# Side-chain replacements in a minibinder against an archaeal TusA family sulfurtransferase

The binding site on this archaeal TusA family sulfurtransferase places nonpolar and aromatic side chains next to acidic and basic ones. A partner has to cover the former while leaving the latter with water or suitable polar company. The variants below set a 94-residue minibinder against that problem. All structures and outcomes were computed rather than measured, so every effect on binding is a prediction.

Target sequence: MSPLLIKTISLNGLKSGSILEVSEDPLMLTLNLLGYHCPVPVYETRKALVGMEKGTTLEVIADDAETKHDIPLLLDRIEARLISIVEDAGEIRFIIEKQ

Starting binder: QNPVVIMDLEELIEILELQAEILQERFGGMAVIVFEPYKEDGREYVNIYLIQIKENGDVGPYAYRWRHDLETNEVRPFYISQERAREAYDRALQ

Predicted structure:
Amino acid sequence: MSPLLIKTISLNGLKSGSILEVSEDPLMLTLNLLGYHCPVPVYETRKALVGMEKGTTLEVIADDAETKHDIPLLLDRIEARLISIVEDAGEIRFIIEKQ
Amino acid sequence: QNPVVIMDLEELIEILELQAEILQERFGGMAVIVFEPYKEDGREYVNIYLIQIKENGDVGPYAYRWRHDLETNEVRPFYISQERAREAYDRALQ
Repeated sequence: MSPLLIKTISLNGLKSGSILEVSEDPLMLTLNLLGYHCPVPVYETRKALVGMEKGTTLEVIADDAETKHDIPLLLDRIEARLISIVEDAGEIRFIIEKQ
Repeated sequence: QNPVVIMDLEELIEILELQAEILQERFGGMAVIVFEPYKEDGREYVNIYLIQIKENGDVGPYAYRWRHDLETNEVRPFYISQERAREAYDRALQ
């Protein structure tokens, strides 16, 4: 058994449990990331956006303060636009448009 | 106390590479992903570390550890201290 390995590998993703919710707005999906930390917020946000049609909106709700920095940087790397960030009572709400 | 997430190892590696790029953009230096096979009670796991290394060689404020269960694909995240992150990095370098 190898004691330690150091390696960076770039491979394709597969599956994850769904935490996506349908909102009252039929053009907006809600992703509930309360209680989740790195790398889950970036992972689930990207996964949701990849599966969305252009012009639709994703709402992300998080309570990990790192998401305020990580999610905008994720969006710079994919075809999505940050519409707004609103933070209240420790909860952070992102509104994101799929482009 | 975080919820358990299911990702196979390839999927976890892909997202950690993206997360590492984000950390490098936020803070500079480099982000290192370390894989450490681990066996306990006959079950096989992989301990995976994401470690920020600053330009001066010190471990930065972001050092994370996950344990991936090779049978179930369960991922259990937790944070580690900078000291433990340095130890993992040093072991990976030999």

In the starting model, the binder's first helix ran across target P39, V42 and Y43 and on toward target D70, L73 and R77. Its strands met the target loop containing Y36 and C38. Each variant was made from the best design so far and compared with it.

## Variant 1: I22V and R26K

Both replacements lay in the first helix. Binder I22 rested against target V42, D70, L73 and L74, while binder R26 formed salt bridges with target E66 and D70 and leaned on H69 and L73.

The variant ranked far worse, and no reliable binding arrangement emerged. Valine offers less nonpolar surface than isoleucine, and lysine bridges two carboxylates less readily than arginine. Either loss could have been responsible.

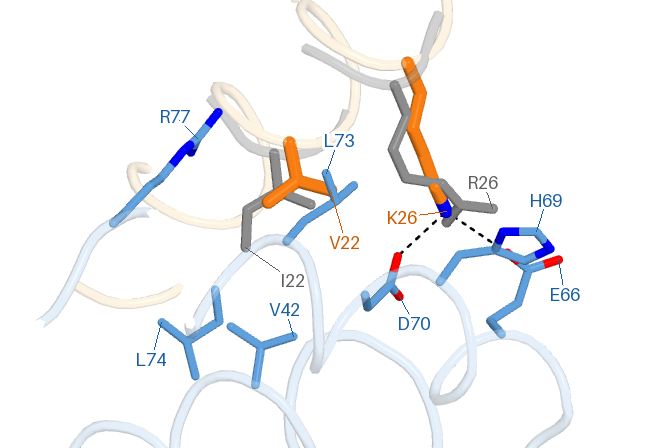
R26K and I22V, with old side chains in gray, new ones in orange, and target V42, E66, H69, D70, L73, L74 and R77 in blue. Throughout, dashed lines are the polar contacts of just the one model drawn; a bond that most other predictions lack is treated as absent in the text.

## Variant 2: D8P and E10M

Binder D8, in the loop before the first helix, touched target L14. Binder E10, within the helix, only grazed target L11.

Predicted affinity was far higher, and both replacements were carried forward. The binder shifted, its E11 left target Y43, and neither new residue held a steady contact, so the contacts did not explain the gain. A stiffer loop or the removal of negative charge may have helped.

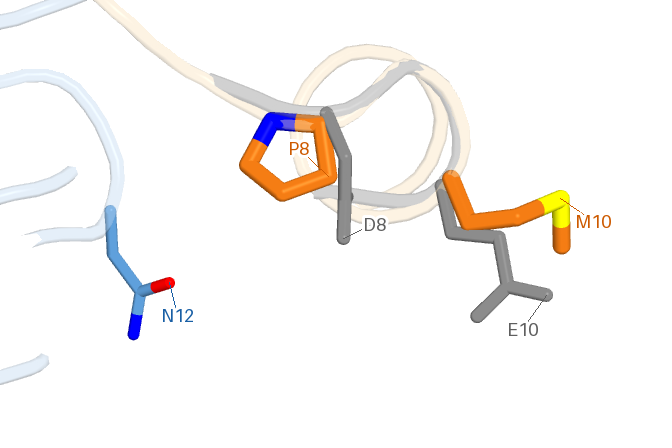
D8P and E10M near target N12, with the old binder superimposed on the new pose.

## Variant 3: M7D and I15D

Binder M7, on the first strand, lay against target Y43. Binder I15, on the first helix, touched the same ring along with target P39 and V42.

The pair was predicted to be severely damaging, and the complex could not be modeled with confidence. Placing carboxylates against this largely nonpolar patch probably carried a heavy desolvation cost, although their separate effects remained unknown.

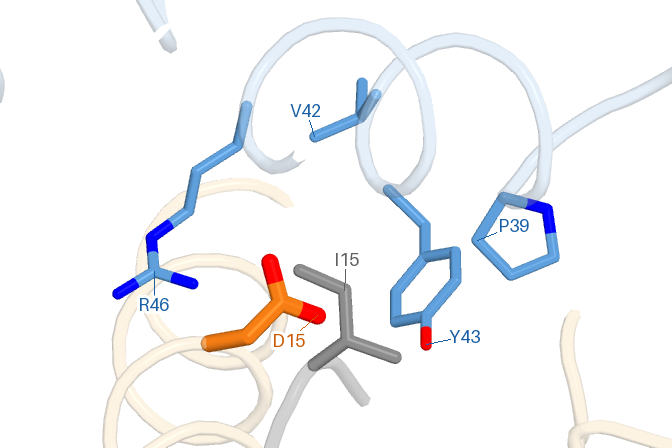
I15D with target P39, V42, Y43 and R46.

## Variant 4: L16Y and W66V

From the binder's first helix, L16 touched target P39. From its fourth strand, W66 covered target C38 and P39 and hydrogen-bonded to the C38 backbone.

This combination ranked far worse. Binder Y16 still reached target P39, but V66 had no lasting contact, and in the shifted complex binder I15 lost target V42. Lost aromatic cover over the target loop was a plausible cause, as was crowding by the tyrosine.

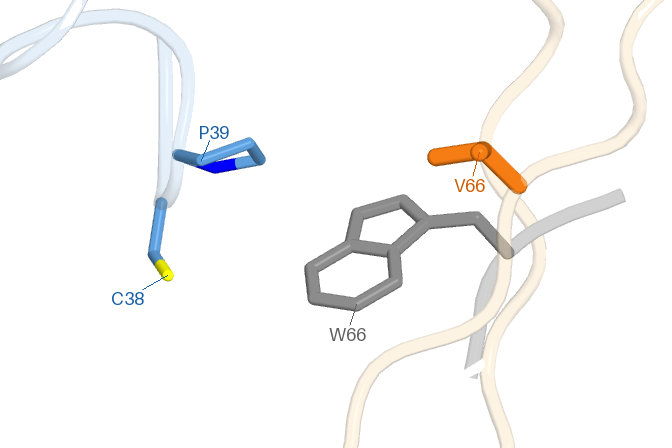
W66V with target C38 and P39.

## Variant 5: M7A

This replacement reduced binder M7, the first-strand neighbor of target Y43, to a methyl side chain.

Predicted affinity was much lower. Alanine still touched target Y43, and the binder moved, even adding contacts to target L74 and P39. The result suggested that methionine's bulk supported the fit around the tyrosine in a way that mere contact could not.

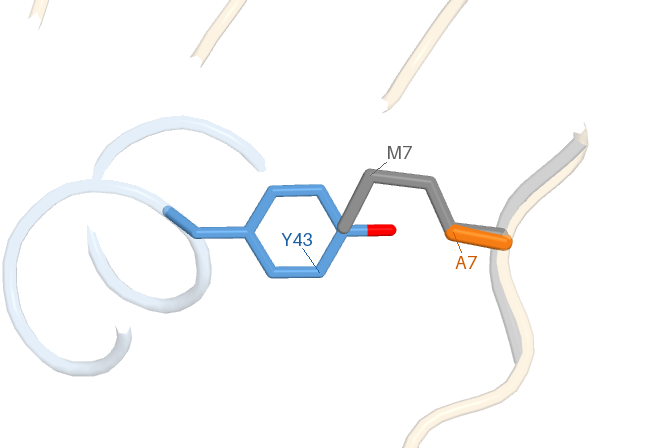
M7A beside target Y43, with the old binder superimposed on the new pose.

## Variant 6: F35M

Binder F35, on the second strand, had touched target K7 at the start but had no steady partner in the best design so far.

The replacement was predicted to be advantageous and was kept. Methionine found no steady partner either. As the binder shifted, its N2 settled against target H37, its Y62 hydrogen-bonded to target E66, and its W66 lost the bond to target C38. The benefit of the more flexible side chain was probably indirect.

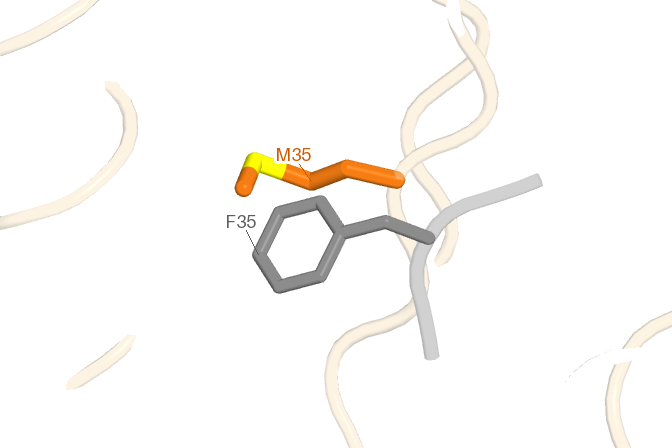
F35M, with no target residue near enough to be drawn.

## Variant 7: I15A

In the first helix, the branched side chain of binder I15 sat against target P39, V42 and Y43.

Alanine ranked better and was carried forward. It retained target P39 and Y43 but gave up V42, and binder N2 stopped resting on target H37. Meanwhile binder L18 gained target R46 and L74, and binder Q19 gained target P39. A small, uncharged, helix-favoring residue may have let the helix seat its other side chains more closely.

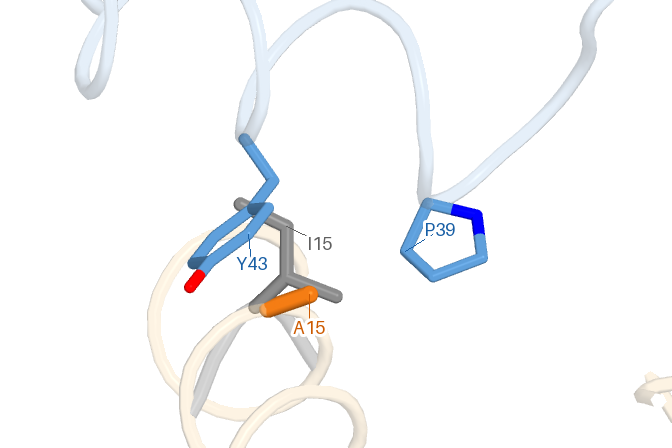
I15A with target P39 and Y43, the old binder overlaid on the new pose.

## Variant 8: Y64F

Binder Y64, on the fourth strand, lay against target C38, and phenylalanine removed only its hydroxyl.

The ranking hardly moved, and tyrosine was retained. The new ring still met target C38 despite a shift in pose, suggesting that the hydroxyl contributed little.

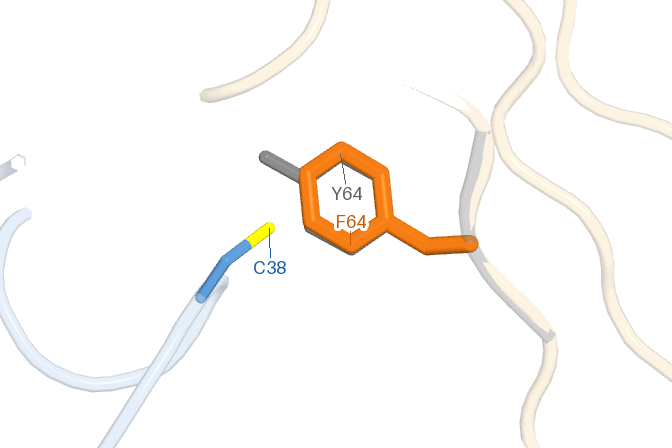
Y64F beside target C38, the old binder overlaid on the new pose.

## Variant 9: M35R and N73G

By now binder M35 rested on target K7, while binder N73, on the fifth strand, brushed target L14.

The pair was predicted to be tolerated, with no gain, and was not adopted. Neither new residue engaged the target consistently, and binder Q19 lost target P39. These particular contacts appeared dispensable.

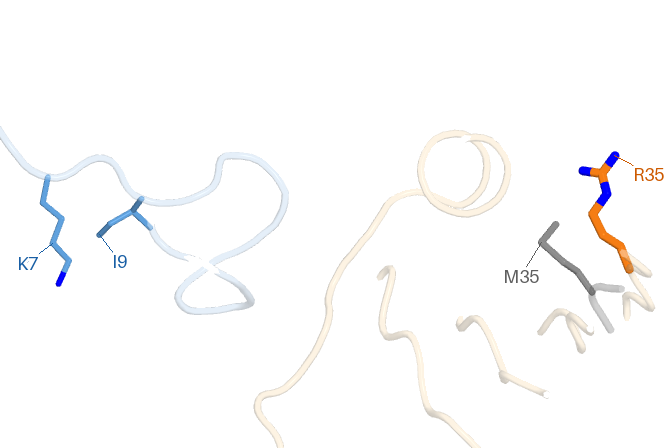
M35R with target K7 and I9.

## Variant 10: Q19T

Binder Q19, midway along the first helix, touched target C38 and P39 and hydrogen-bonded to target D70.

Predicted affinity was lower. Threonine scarcely reached target C38 and P39 and made no bond to D70, although binder W66 regained its backbone hydrogen bond. Glutamine's length probably allowed it to span the target's loop and helix.

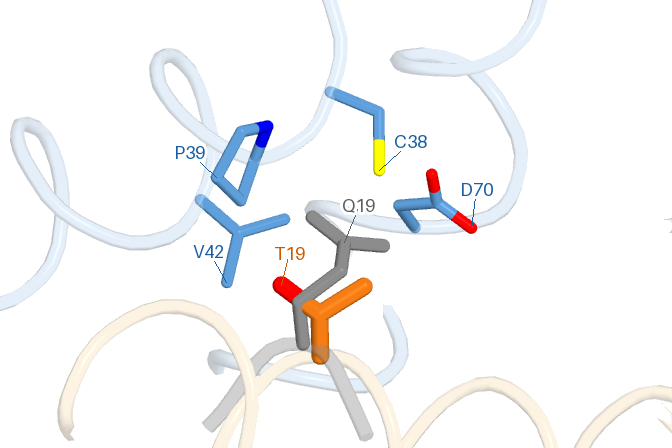
Q19T with target C38, P39, V42 and D70.

## Variant 11: L16F and M35D

The binder's helical L16 contacted target P39, and its second-strand M35 contacted target K7.

Together the replacements ranked worse. Binder F16 kept target P39, while D35 only skimmed target I9. The shifted helix picked up target I6, L14 and V42, but binder Y64 lost target C38. A ring at position 16 may have disturbed the fit, consistent with variant 4, though aspartate could equally have been at fault.

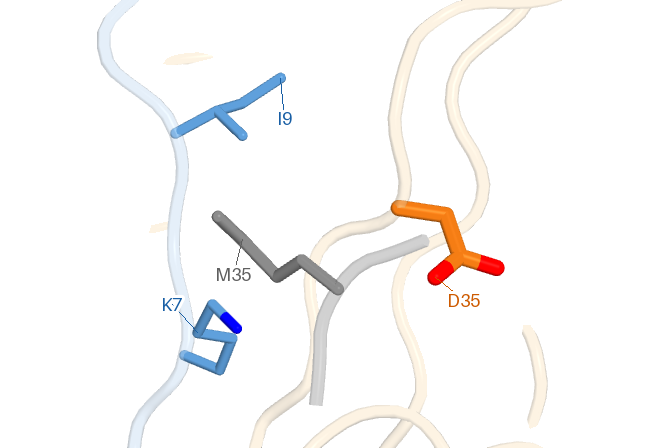
M35D with target K7 and I9.

## Variant 12: Q24E

Binder Q24, late in the first helix, touched target P3.

Predicted affinity was essentially unchanged, so glutamine stayed. Glutamate held no persistent contact in the shifted complex, which implied that touching target P3 mattered little.

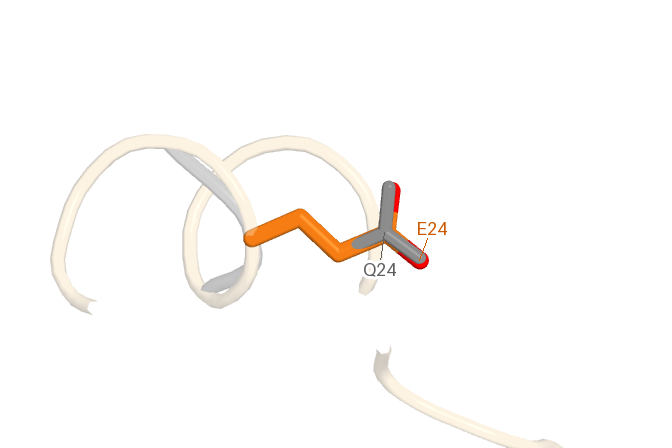
Q24E, with the old binder superimposed on the new pose and no target residue near enough to be drawn.

## Variant 13: L18E

On the first helix, binder L18 lay among target V42, R46 and L74.

The replacement was predicted to be strongly damaging. Yet glutamate kept those neighbors and formed a salt bridge with target R46, and binder W66 regained its bond to target C38. The ion pair probably could not repay the cost of stripping water from a carboxylate beside valine and leucine.

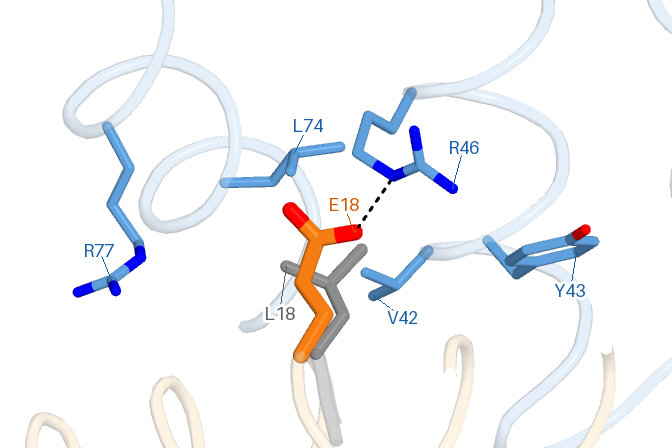
L18E with target V42, Y43, R46, L74 and R77.

## Variant 14: V5L

Binder V5, on the first strand, nestled against target Y36 and V40.

Leucine ranked about the same and was not kept. It touched only target V40, and binder I22 lost target V42 as the pose changed. The site seemed to accommodate the extra bulk without rewarding it.

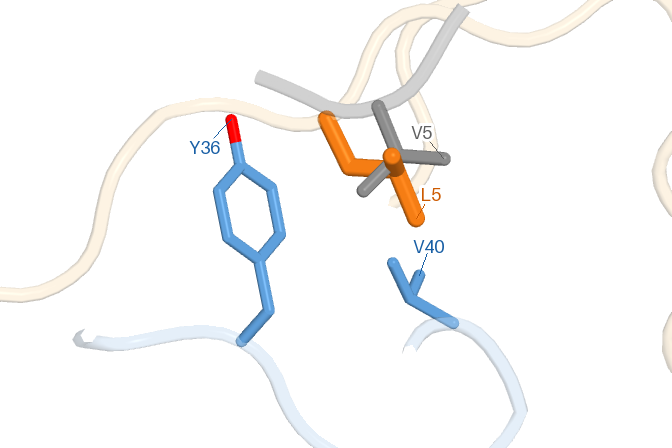
V5L with target Y36 and V40.

## Variant 15: P37T

Binder P37, on the second strand, rested against target I9.

The predicted effect was neutral, and proline remained. Threonine made no regular contact, so the interaction with target I9 was probably minor.

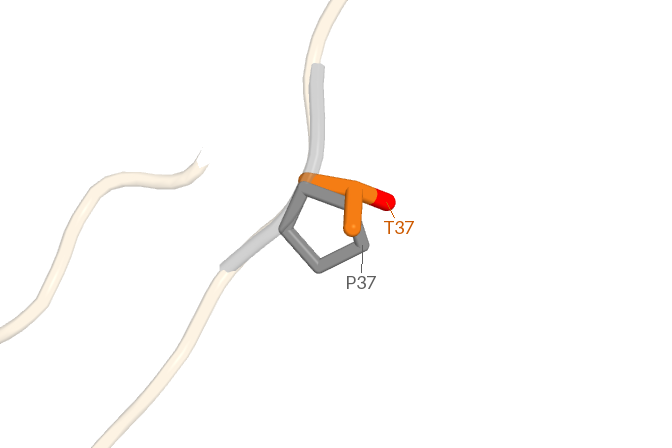
P37T, with the old binder overlaid on the new pose and no target residue within drawing range.

## Variant 16: W66Y and N73D

Binder W66 covered target C38 and P39 from the fourth strand, and binder N73 made glancing contact with target L14 from the fifth.

The variant ranked level with the best design so far and did not displace it. Binder Y66 lay on target P39 and hydrogen-bonded to the C38 backbone. Binder D73 had no steady partner, and Q19 lost target P39. Tyrosine apparently supplied aromatic cover that valine had not.

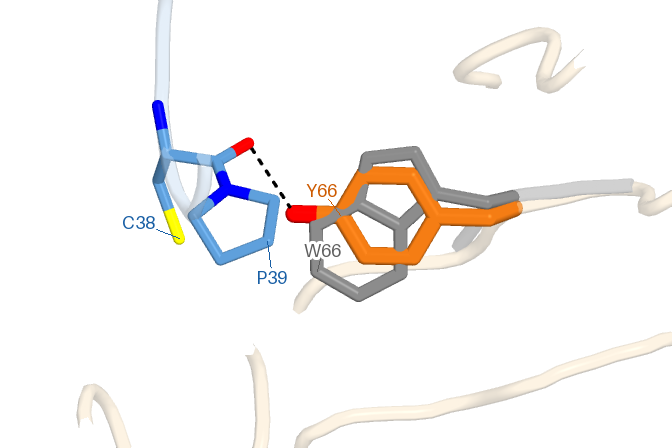
W66Y with target C38 and P39.

## Variant 17: L50I

Binder L50, on the third strand, only just reached target C38.

Isoleucine was predicted to be tolerated without benefit, and leucine stayed. The new residue had no lasting contact. Binder W66 regained its bond to target C38, while binder E21 stopped leaning on target R77. Position 50 probably lay too far from the target for this mild replacement to matter.

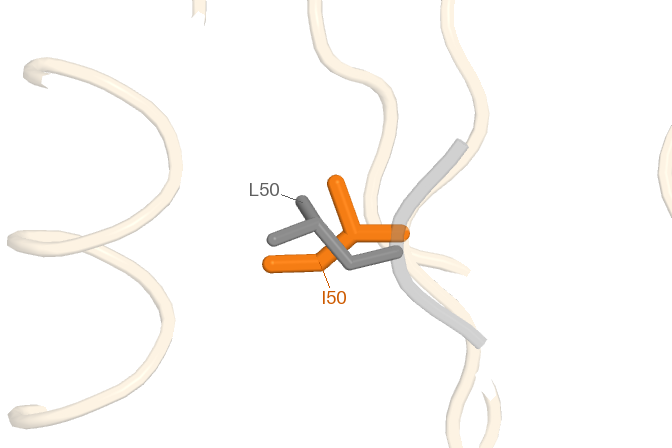
L50I, with the old binder superimposed on the new pose and no target residue close enough to show.

## The best-ranked design

The best design overall was variant 7, which carried D8P, E10M, I15A and F35M. It ranked far better than the start, and its interface was modeled with confidence.

Final binder: QNPVVIMPLMELIEALELQAEILQERFGGMAVIVMEPYKEDGREYVNIYLIQIKENGDVGPYAYRWRHDLETNEVRPFYISQERAREAYDRALQ

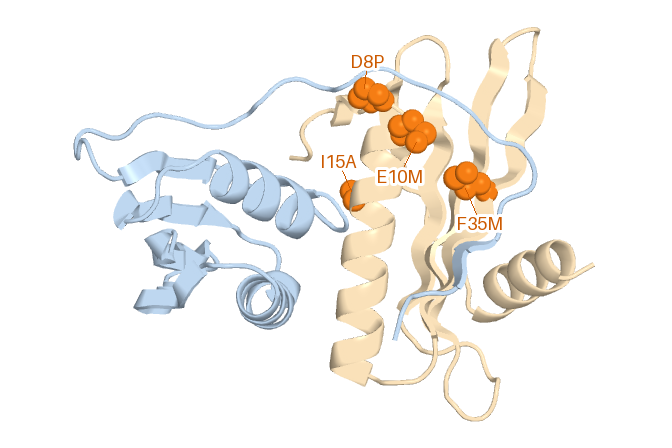
The whole final complex, with the target in pale blue, the binder in pale orange, and side chains that differ from the start as orange spheres.

## What this target wants from a binder

The predictions favored a helix that matched the target's nonpolar and charged regions in turn. On the binder, that meant a small alanine at 15 against target P39 and Y43, a nonpolar leucine at 18, and a glutamine at 19 long enough to reach target D70. Isoleucine at 22 and arginine at 26, the latter bridging target E66 and D70, were supported only as a pair.

Around the helix, the predictions favored methionine's bulk at binder position 7 and accepted either ring tried at 64 and at 66, over target C38 and P39. Binder P8 with M10, and methionine in place of phenylalanine at 35, were also favored, without a clear explanation in their own contacts.

The predictions argued against shortening binder residues 7 or 19 and against setting carboxylates on the nonpolar patch, even where a salt bridge could form. Less certainly, because the replacements came in pairs, they also disfavored a ring at 16, aspartate at 35 and a small side chain at 66.